Minibinder variants against a bacterial cystatin domain protein

The surface this binder covers on its target, a bacterial cystatin domain protein, is a stretch of β-sheet flanked by a loop near the N-terminus and by the C-terminal tail. Aromatic and aliphatic side chains fill much of it, with acidic residues around the edges. The binder, 90 residues long, lays two helices across it. All structures and effects on binding described here come from computation, so however reasonable they look, they remain unmeasured predictions.

Target sequence: MSTHMVGGWSPFHELTEENKEVFAKGIEGLVGVKYSPLVVATQVVAGQNYAFFCNAEVVSPGAQPYPAMVHMFSDLDGNVGITHIERLDY

Starting binder: MSNKERVYELFREILDFAKRVTEYDEDGNLIEADSTGSSLEMSNSQRSEWPRILYKIRDKIKNGDYDSSEEVEEIKEDLEDLIKSVEESE

The predicted pose of the binder on its target:
């Protein structure tokens, strides 16, 4: 019950400046794939969950871009990390 | 409802559908197949249709292309047809 009592996910929307800062913190240091966020949905927890819908490009000649969801969590102290990344092209 | 809102709604719907046909949770972890809930199986042609629809949605969001109600309605119909065909082939 308690985890289901946390706020639902917002509709997907364009990134606010705050969302861009969260994304930049969470993606910092990640190499090999460039993720370009297109839209985001958020969920209030003890902190904030983020689902960034991204265009993903492997840093390699000839790679084709693909859609991916990059999930991040920002805690109450403002620390941001990636919780998981899923490819959306199946 | 604006075409932009319709496209974001379709995006949410196709992602929710994908969770029904794949064994992954929203964190990207594989869900064991012994759950009492059924994962829907997709045929090879249905597996091809899913990314085609997803890419149309992604491209509209990426490009901000919401001018054509006919294109948005086509995507909606394609998604509804896919979902219906998968549910009927259980």
């Amino acid at each position: 019950m308690s985890t289901h009592m946390v706020g639902g996910w917002s509709p997907f929307h364009e990134l606010t400046e705050e969302n861009k800062e969260v994304f930049a913190k969470g993606i910092e240091g990640l190499v090999g794939v460039k993720y370009s966020p297109l839209v985001v949905a958020t969920q209030v927890v003890a902190g904030q969950n983020y689902a960034f819908f991204c265009n993903a490009e492997v840093v390699s000649p000839g790679a084709q871009p693909y859609p991916a969801m990059v999930h991040m969590f920002s805690d109450l102290d403002g620390n941001v990390g990636i919780t998981h990344i899923e490819r959306l092209d199946y | 409802m604006s075409n932009k809102e319709r496209v974001y709604e379709l995006f949410r719907e196709i992602l929710d559908f994908a969770k029904r046909v794949t064994e992954y949770d929203e964190d990207g972890n594989l869900i064991e197949a012994d759950s009492t809930g059924s994962s829907l199986e997709m045929s090879n042609s249905q597996r091809s249709e899913w990314p085609r629809i997803l890419y149309k949605i992604r491209d509209k969001i990426k490009n901000g292309d919401y001018d054509s109600s006919e294109e948005v309605e086509e995507i909606k119909e394609d998604l509804e047809d896919l979902i219906k065909s998968v549910e009927e082939s259980e």

Mutations are always in the binder. Each design is compared with its parent, the best design up to that point, beginning with the starting binder.

The first design is Tyr8→Val + Met42→Gln. Tyr8, on helix 1, rests against the target's Phe12, His13 and Val39, while Met42 sits in a loop with no lasting contact. The pair is predicted to weaken binding, and the binder can no longer be placed reliably. Valine is probably too short to span what the ring covers, though the two mutations are not separated.

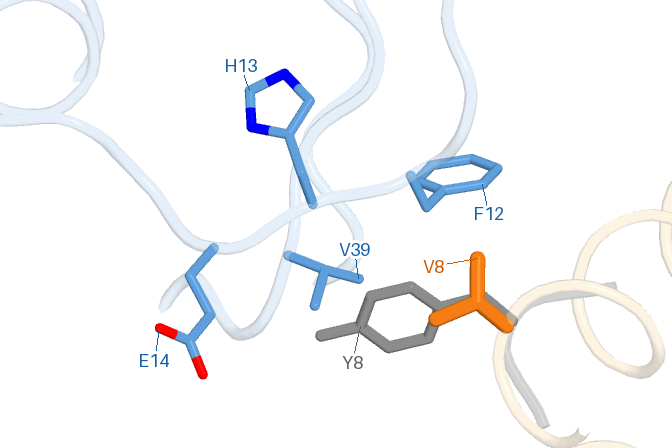
Tyr8→Val overlaid on the parent's pose, with the old side chain gray, the new one orange, and target Phe12, His13, Glu14 and Val39 blue. Here and below, any dashes link polar atoms that lie close in one sampled model; a bond that most other predictions lack is treated as absent in the text.

Lys62→Trp changes a helix 2 residue that lies against target Leu38. Predicted binding weakens, and no clear binding mode emerges. A rigid indole may not fit where the flexible lysine chain does.

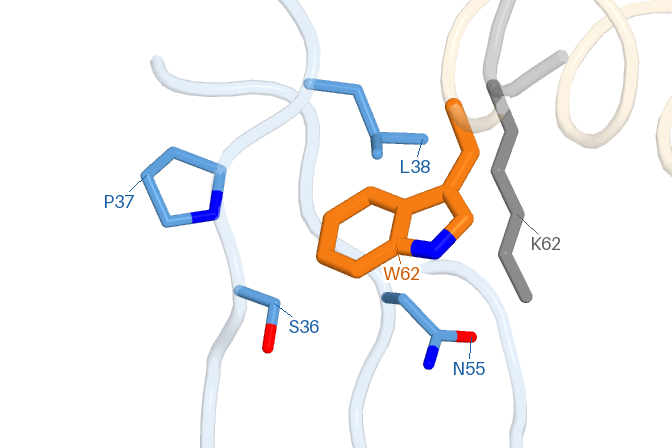
Lys62→Trp beside target Pro37, Leu38 and Asn55.

In Thr22→Tyr + Arg58→Leu, the loop threonine touches target Tyr90, and the helix 2 arginine leans on target Phe53 while hydrogen bonding to Asn55. This design is predicted to bind more weakly, with its position on the target uncertain. Leucine cannot make the arginine's hydrogen bond, but the bulkier loop residue could also be responsible.

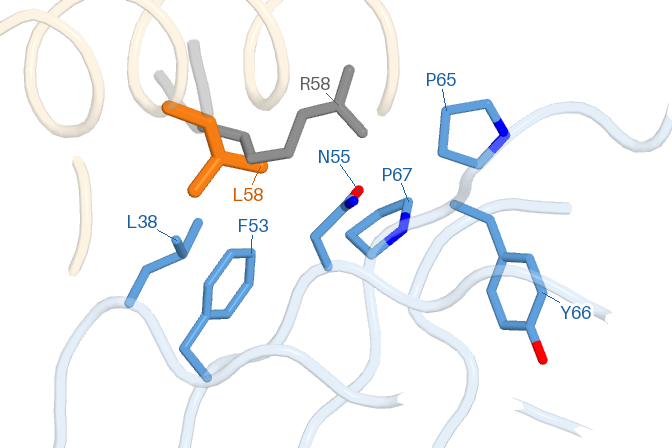
Arg58→Leu with target Leu38, Phe53, Asn55 and Pro67.

Leu15→Gly + Arg47→Tyr alters both helices. Leu15 sits among target Phe12, Met69 and Leu88, whereas Arg47 only grazes target Tyr90. The prediction is weaker binding, without a dependable pose. Glycine removes a hydrophobic side chain and tends to destabilize helices, which makes it the likelier cause.

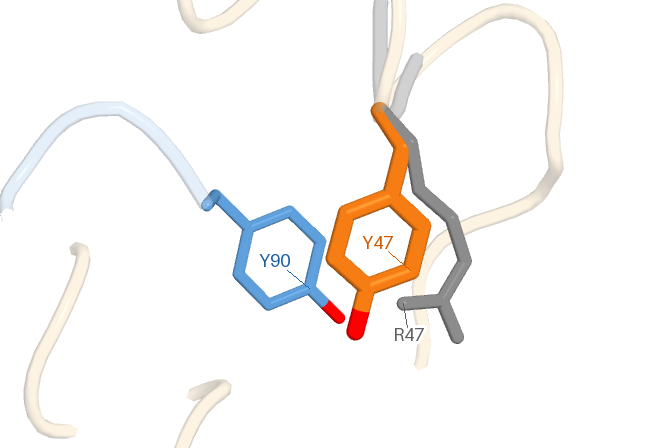
Arg47→Tyr overlaid on the parent's pose, near target Tyr90.

Phe11→Trp changes the helix 1 ring that meets target Phe12, Phe53 and Met69. It is predicted to weaken binding. The complex is too uncertain to read contacts from, but a reasonable inference is that this hydrophobic patch lacks room for a larger ring.

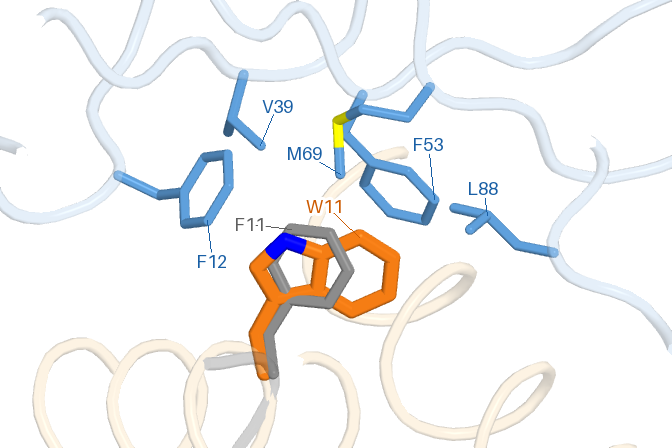
Phe11→Trp overlaid on the parent's pose, among target Phe12, Phe53 and Met69.

Phe11→Tyr + Arg47→Phe replaces the same ring, along with the arginine that brushes target Tyr90. Binding is again expected to weaken, and the docking is poorly defined. Tyrosine might bury a hydroxyl among nonpolar groups, although the effect of Phe47 is unknown.

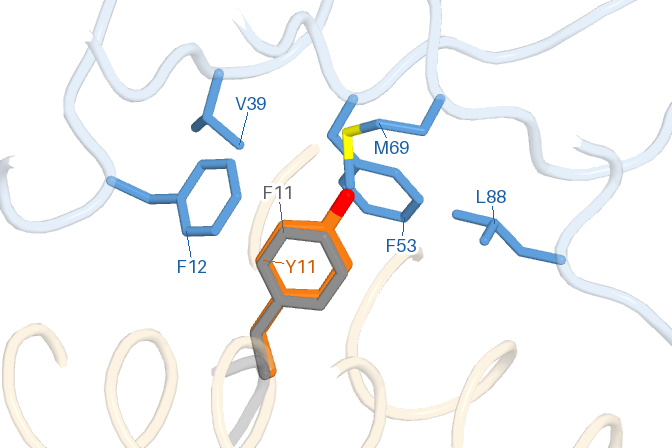
Phe11→Tyr overlaid on the parent's pose, with target Phe12, Phe53 and Met69.

Next is Glu26→Ile + Ile61→Leu. Glu26 is a loop residue with no regular partner, and Ile61, on helix 2, contacts target Val39 and Phe53. Predicted binding is about the same, so the parent stays. Ile26 reaches target His84, while Leu61 keeps Phe53 and loses Val39. The gain and loss may cancel, or both may matter little.

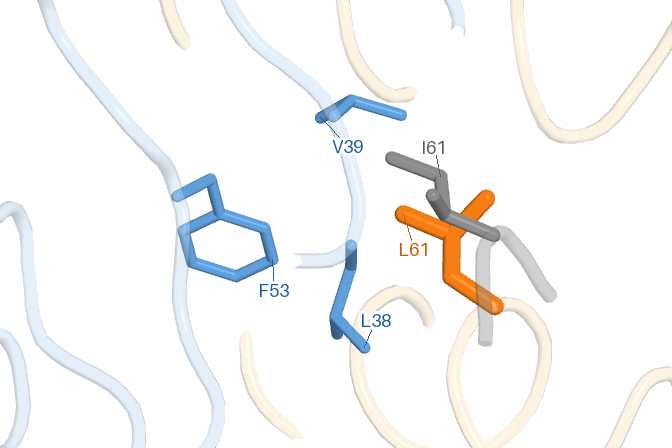
Ile61→Leu beside target Leu38, Val39 and Phe53.

Arg12→Leu + Arg58→Ile replaces two arginines. Arg12 lies on target Phe12 and hydrogen bonds to the backbone of target Ser10, and Arg58 engages target Phe53 and Asn55. Together the mutations are predicted to weaken binding, leaving no trustworthy pose. Neither new side chain can hydrogen bond, but this design alone cannot say which change matters.

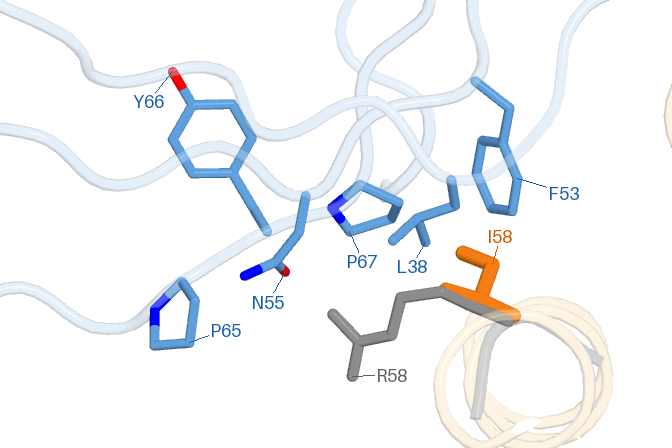
Arg58→Ile overlaid on the parent's pose, near target Leu38, Phe53 and Asn55.

Asp27→Glu lengthens a loop side chain that just skims target His84. Predicted binding is essentially unchanged, and the mutation is not kept. Glu27 makes the same marginal contact, as one might expect for a conservative swap at the periphery. Elsewhere, binder Tyr8 loses touch with target His13.

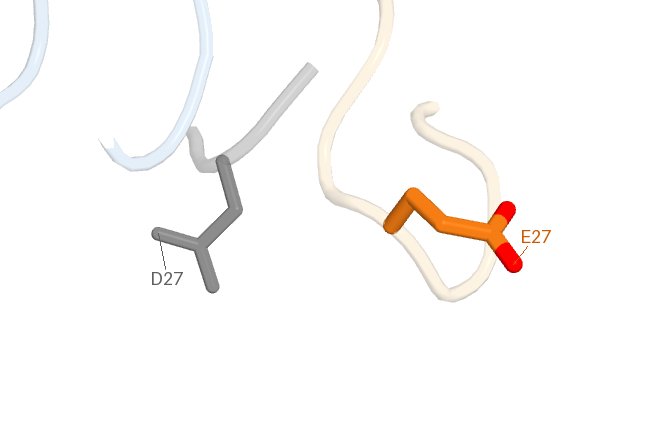
Asp27→Glu with the parent overlaid on the new pose and no target residue near enough to draw.

Phe11→Tyr + Glu26→Asp changes the ring facing target Phe12, Phe53 and Met69, plus a loop residue without a stable contact. Modelled binding weakens, and the binder's placement is unresolved. Tyr11 has now fared poorly alongside two different mutations, which points toward the added hydroxyl.

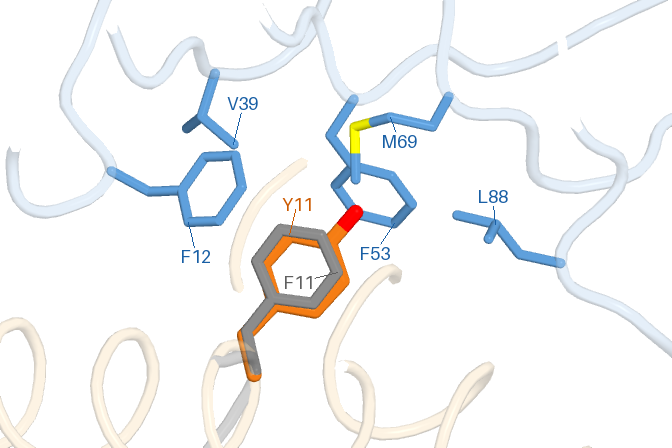
Phe11→Tyr superposed on the parent's pose, with target Phe12, Val39, Phe53, Met69 and Leu88.

Tyr8→Lys exchanges the ring that covers target Phe12, His13 and Val39 for a charged chain. The computed result is weaker binding and no convincing arrangement of the complex. Taken with the valine design, this suggests that the site prefers a broad aromatic surface.

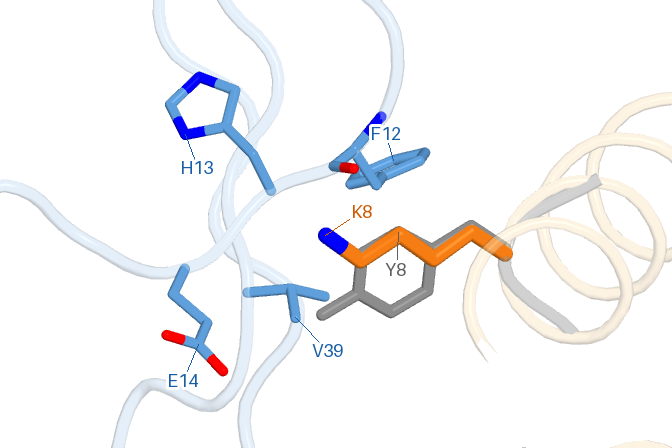
Tyr8→Lys overlaid on the parent's pose, near target Phe12, His13, Glu14 and Val39.

Trp50→Tyr changes a helix 2 residue lying against Leu88 and Tyr90 in the target's tail. It is predicted to strengthen binding, and this design becomes the parent. Tyr50 hydrogen bonds to the backbone of target Leu88 and contacts Asp89 and Tyr90. Nearby, binder Leu54 picks up target Pro67 and Asp89, and binder Tyr55 gains a hydrogen bond to Asp89, although binder Tyr8 loses target His13. The smaller ring and its hydroxyl probably let the tail settle more closely along the helix.

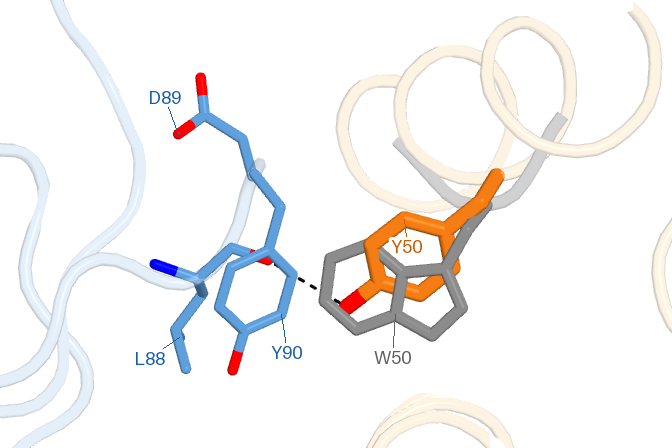
Trp50→Tyr beside target Leu88, Asp89 and Tyr90.

Leu15→Tyr + Leu54→Arg replaces two leucines, the first touching target Phe12, Met69 and Leu88, the second target Pro67, Leu88 and Asp89. Predicted binding weakens sharply. Yet new contacts are plentiful: Tyr15 hydrogen bonds to target His71 and Glu86, binder Lys19 forms a salt bridge with Glu86, and Arg54 bonds to the backbone of target Leu88. Meanwhile, the mutated positions give up target Phe12 and Pro67, and binder Tyr50 and Tyr55 lose their hydrogen bonds to the tail. Arg54 may displace Tyr50, and the new polar pairs may not repay the cost of shedding water.

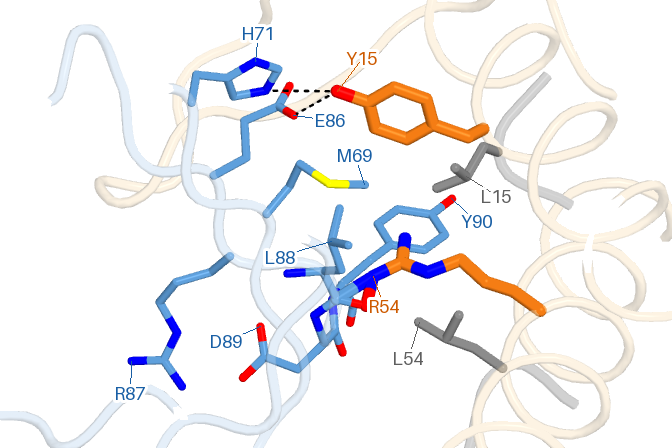
Leu15→Tyr + Leu54→Arg with target Met69, His71, Glu86, Leu88, Asp89 and Tyr90.

In Arg12→Pro + Tyr24→Asn, the arginine contacts target Ser10 and Phe12, and the loop tyrosine rests on target Tyr90. The pair is predicted to weaken binding. Neither new residue holds a contact, and binder Leu15, Tyr50 and Leu54 lose some packing against the tail, despite a few gains elsewhere. Proline likely distorts helix 1, though losing the loop's ring may contribute.

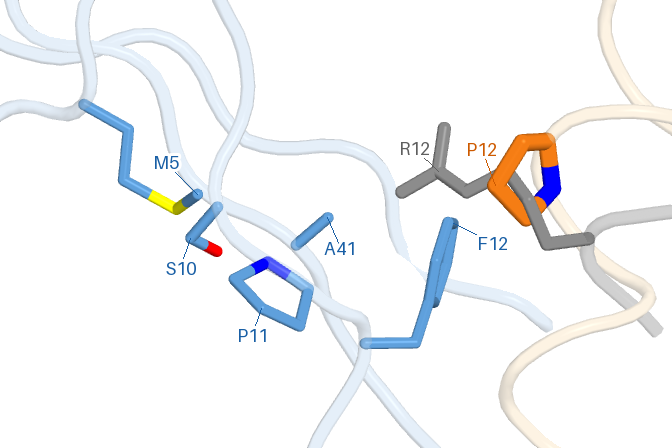
Arg12→Pro near target Met5, Ser10, Pro11 and Phe12.

Lys4→His + Ile61→Leu involves the lysine that forms a salt bridge with target Glu14 and the isoleucine on target Val39 and Phe53. Binding is predicted to be far weaker, with no reliable pose. Since Leu61 was tolerated in an earlier pairing, suspicion falls on the mostly uncharged histidine, but the parent and partner mutation differ, so this is not settled.

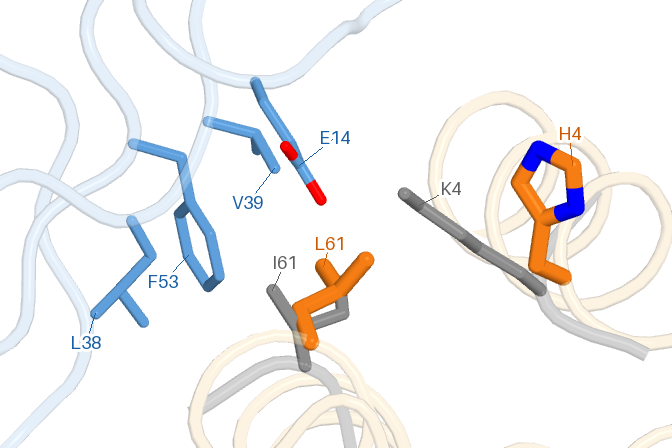
Lys4→His + Ile61→Leu with target Glu14, Leu38, Val39 and Phe53.

Arg12→Leu now comes alone, replacing the side chain that touches target Phe12 and the Ser10 backbone. Predicted binding hardly moves, and the parent is retained. Leu12 lies against target Met5 and Phe12, while binder Leu15 slips off Phe12. Hydrophobic packing can apparently stand in for the hydrogen bond, which hints that Arg58→Ile was the costly half of the earlier double arginine replacement.

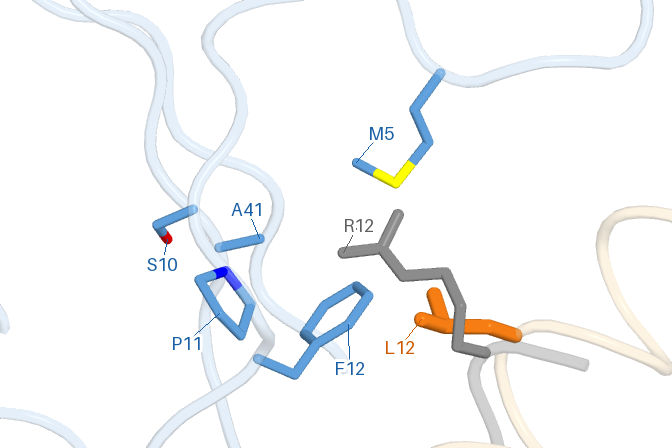
Arg12→Leu near target Met5, Ser10 and Phe12.

Phe11→Leu puts an aliphatic side chain where the ring meets target Phe12, Phe53 and Met69. It is predicted to strengthen binding greatly and is carried forward with Tyr50. Leu11 keeps both target phenylalanines but no longer reaches Met69, and binder Tyr8 recovers target His13. The contacts alone do not explain so large a gain. Given the tryptophan and tyrosine designs, the likeliest reading is that even phenylalanine crowds this spot, and leucine lets the helix seat better.

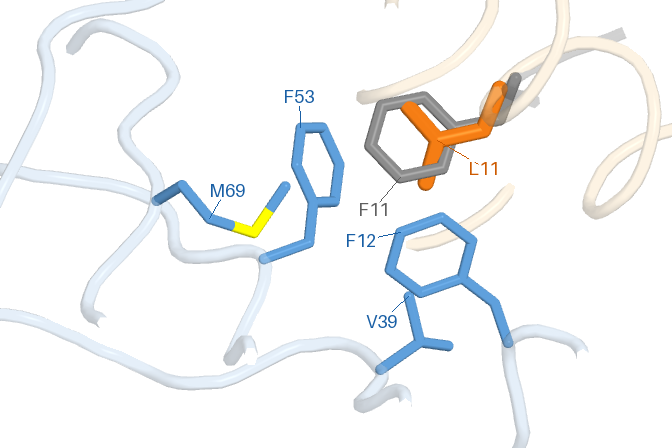
Phe11→Leu among target Phe12, Val39, Phe53 and Met69.

Glu23→Val + Glu32→Lys changes two loop glutamates, neither in steady contact with the target. The prediction is stronger binding, and both mutations join the parent. Val23 and Lys32 each lie against target Tyr90; binder Leu54 gains target Phe53, while binder Tyr50 loses target Asp89. Better enclosure of Tyr90 may help, as may less negative charge near the acidic tail, but the credit cannot be divided between the mutations.

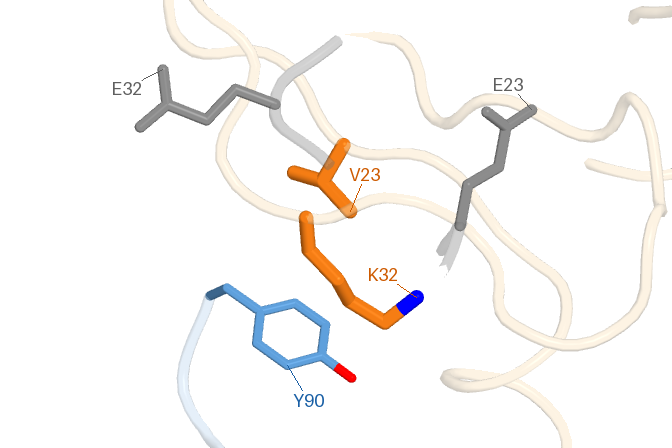
Glu23→Val + Glu32→Lys near target Tyr90, with the parent overlaid on the new pose.

In Asp34→Ala + Pro51→Lys, the loop aspartate has no persistent contact, and the helix 2 proline only brushes target Tyr90. The pair is predicted to strengthen binding and is kept. Lys51 lies along target Asp89 and Tyr90, Ala34 still has no regular partner, and binder Leu54 lets go of target Phe53. Replacing proline may steady the helix, and both mutations make the binder less negative, so either could contribute.

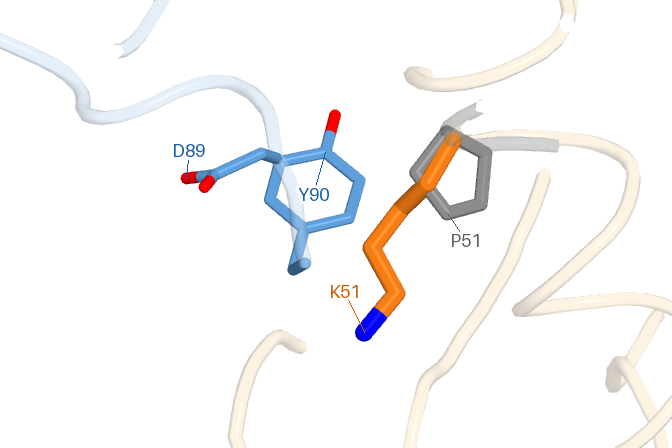
Pro51→Lys beside target Asp89 and Tyr90.

That design is the best of the series. It carries Phe11→Leu + Glu23→Val + Glu32→Lys + Asp34→Ala + Trp50→Tyr + Pro51→Lys and is predicted to bind far more strongly than the starting binder, with a confidently modelled interface.

Its sequence: MSNKERVYELLREILDFAKRVTVYDEDGNLIKAASTGSSLEMSNSQRSEYKRILYKIRDKIKNGDYDSSEEVEEIKEDLEDLIKSVEESE

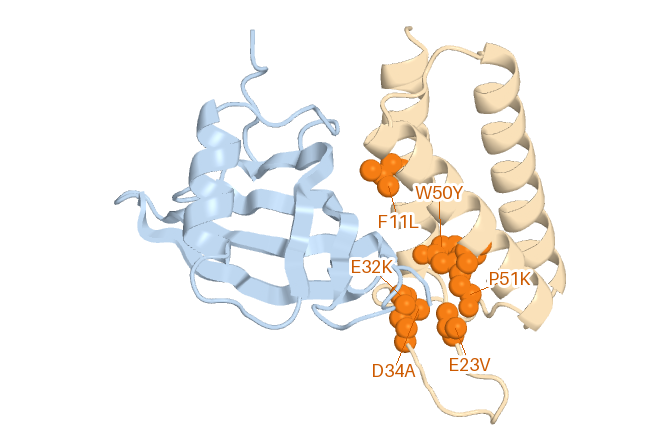
The whole final complex, with the target pale blue, the binder pale orange, and side chains that differ from the start as orange spheres.

Against this target, the predictions favor a closely fitted hydrophobic center. On binder helix 1, that means leucine at 11 against target Phe12 and Phe53, tyrosine at 8 and probably leucine at 15. Position 12 accepts arginine or leucine, and Lys4 seems worth keeping opposite target Glu14. On helix 2, the favored designs retain Arg58 for target Phe53 and Asn55, an aliphatic residue at 61, and Lys62 beside target Leu38.

Along the target's tail, from Leu88 to Tyr90, the predictions favor hydrogen-bonding tyrosines at binder positions 50 and 55, leucine at 54, and less acidic surroundings, with Val23, Lys32 and Lys51 gathered around target Tyr90. They disfavor aromatic rings at 11, lysine at 8 and tryptophan at 62. On the less certain evidence of paired mutations, they also argue against glycine or proline in the contact helices, aliphatic replacements for Arg58, and trading the leucines at 15 and 54 for larger polar residues, even when those add hydrogen bonds.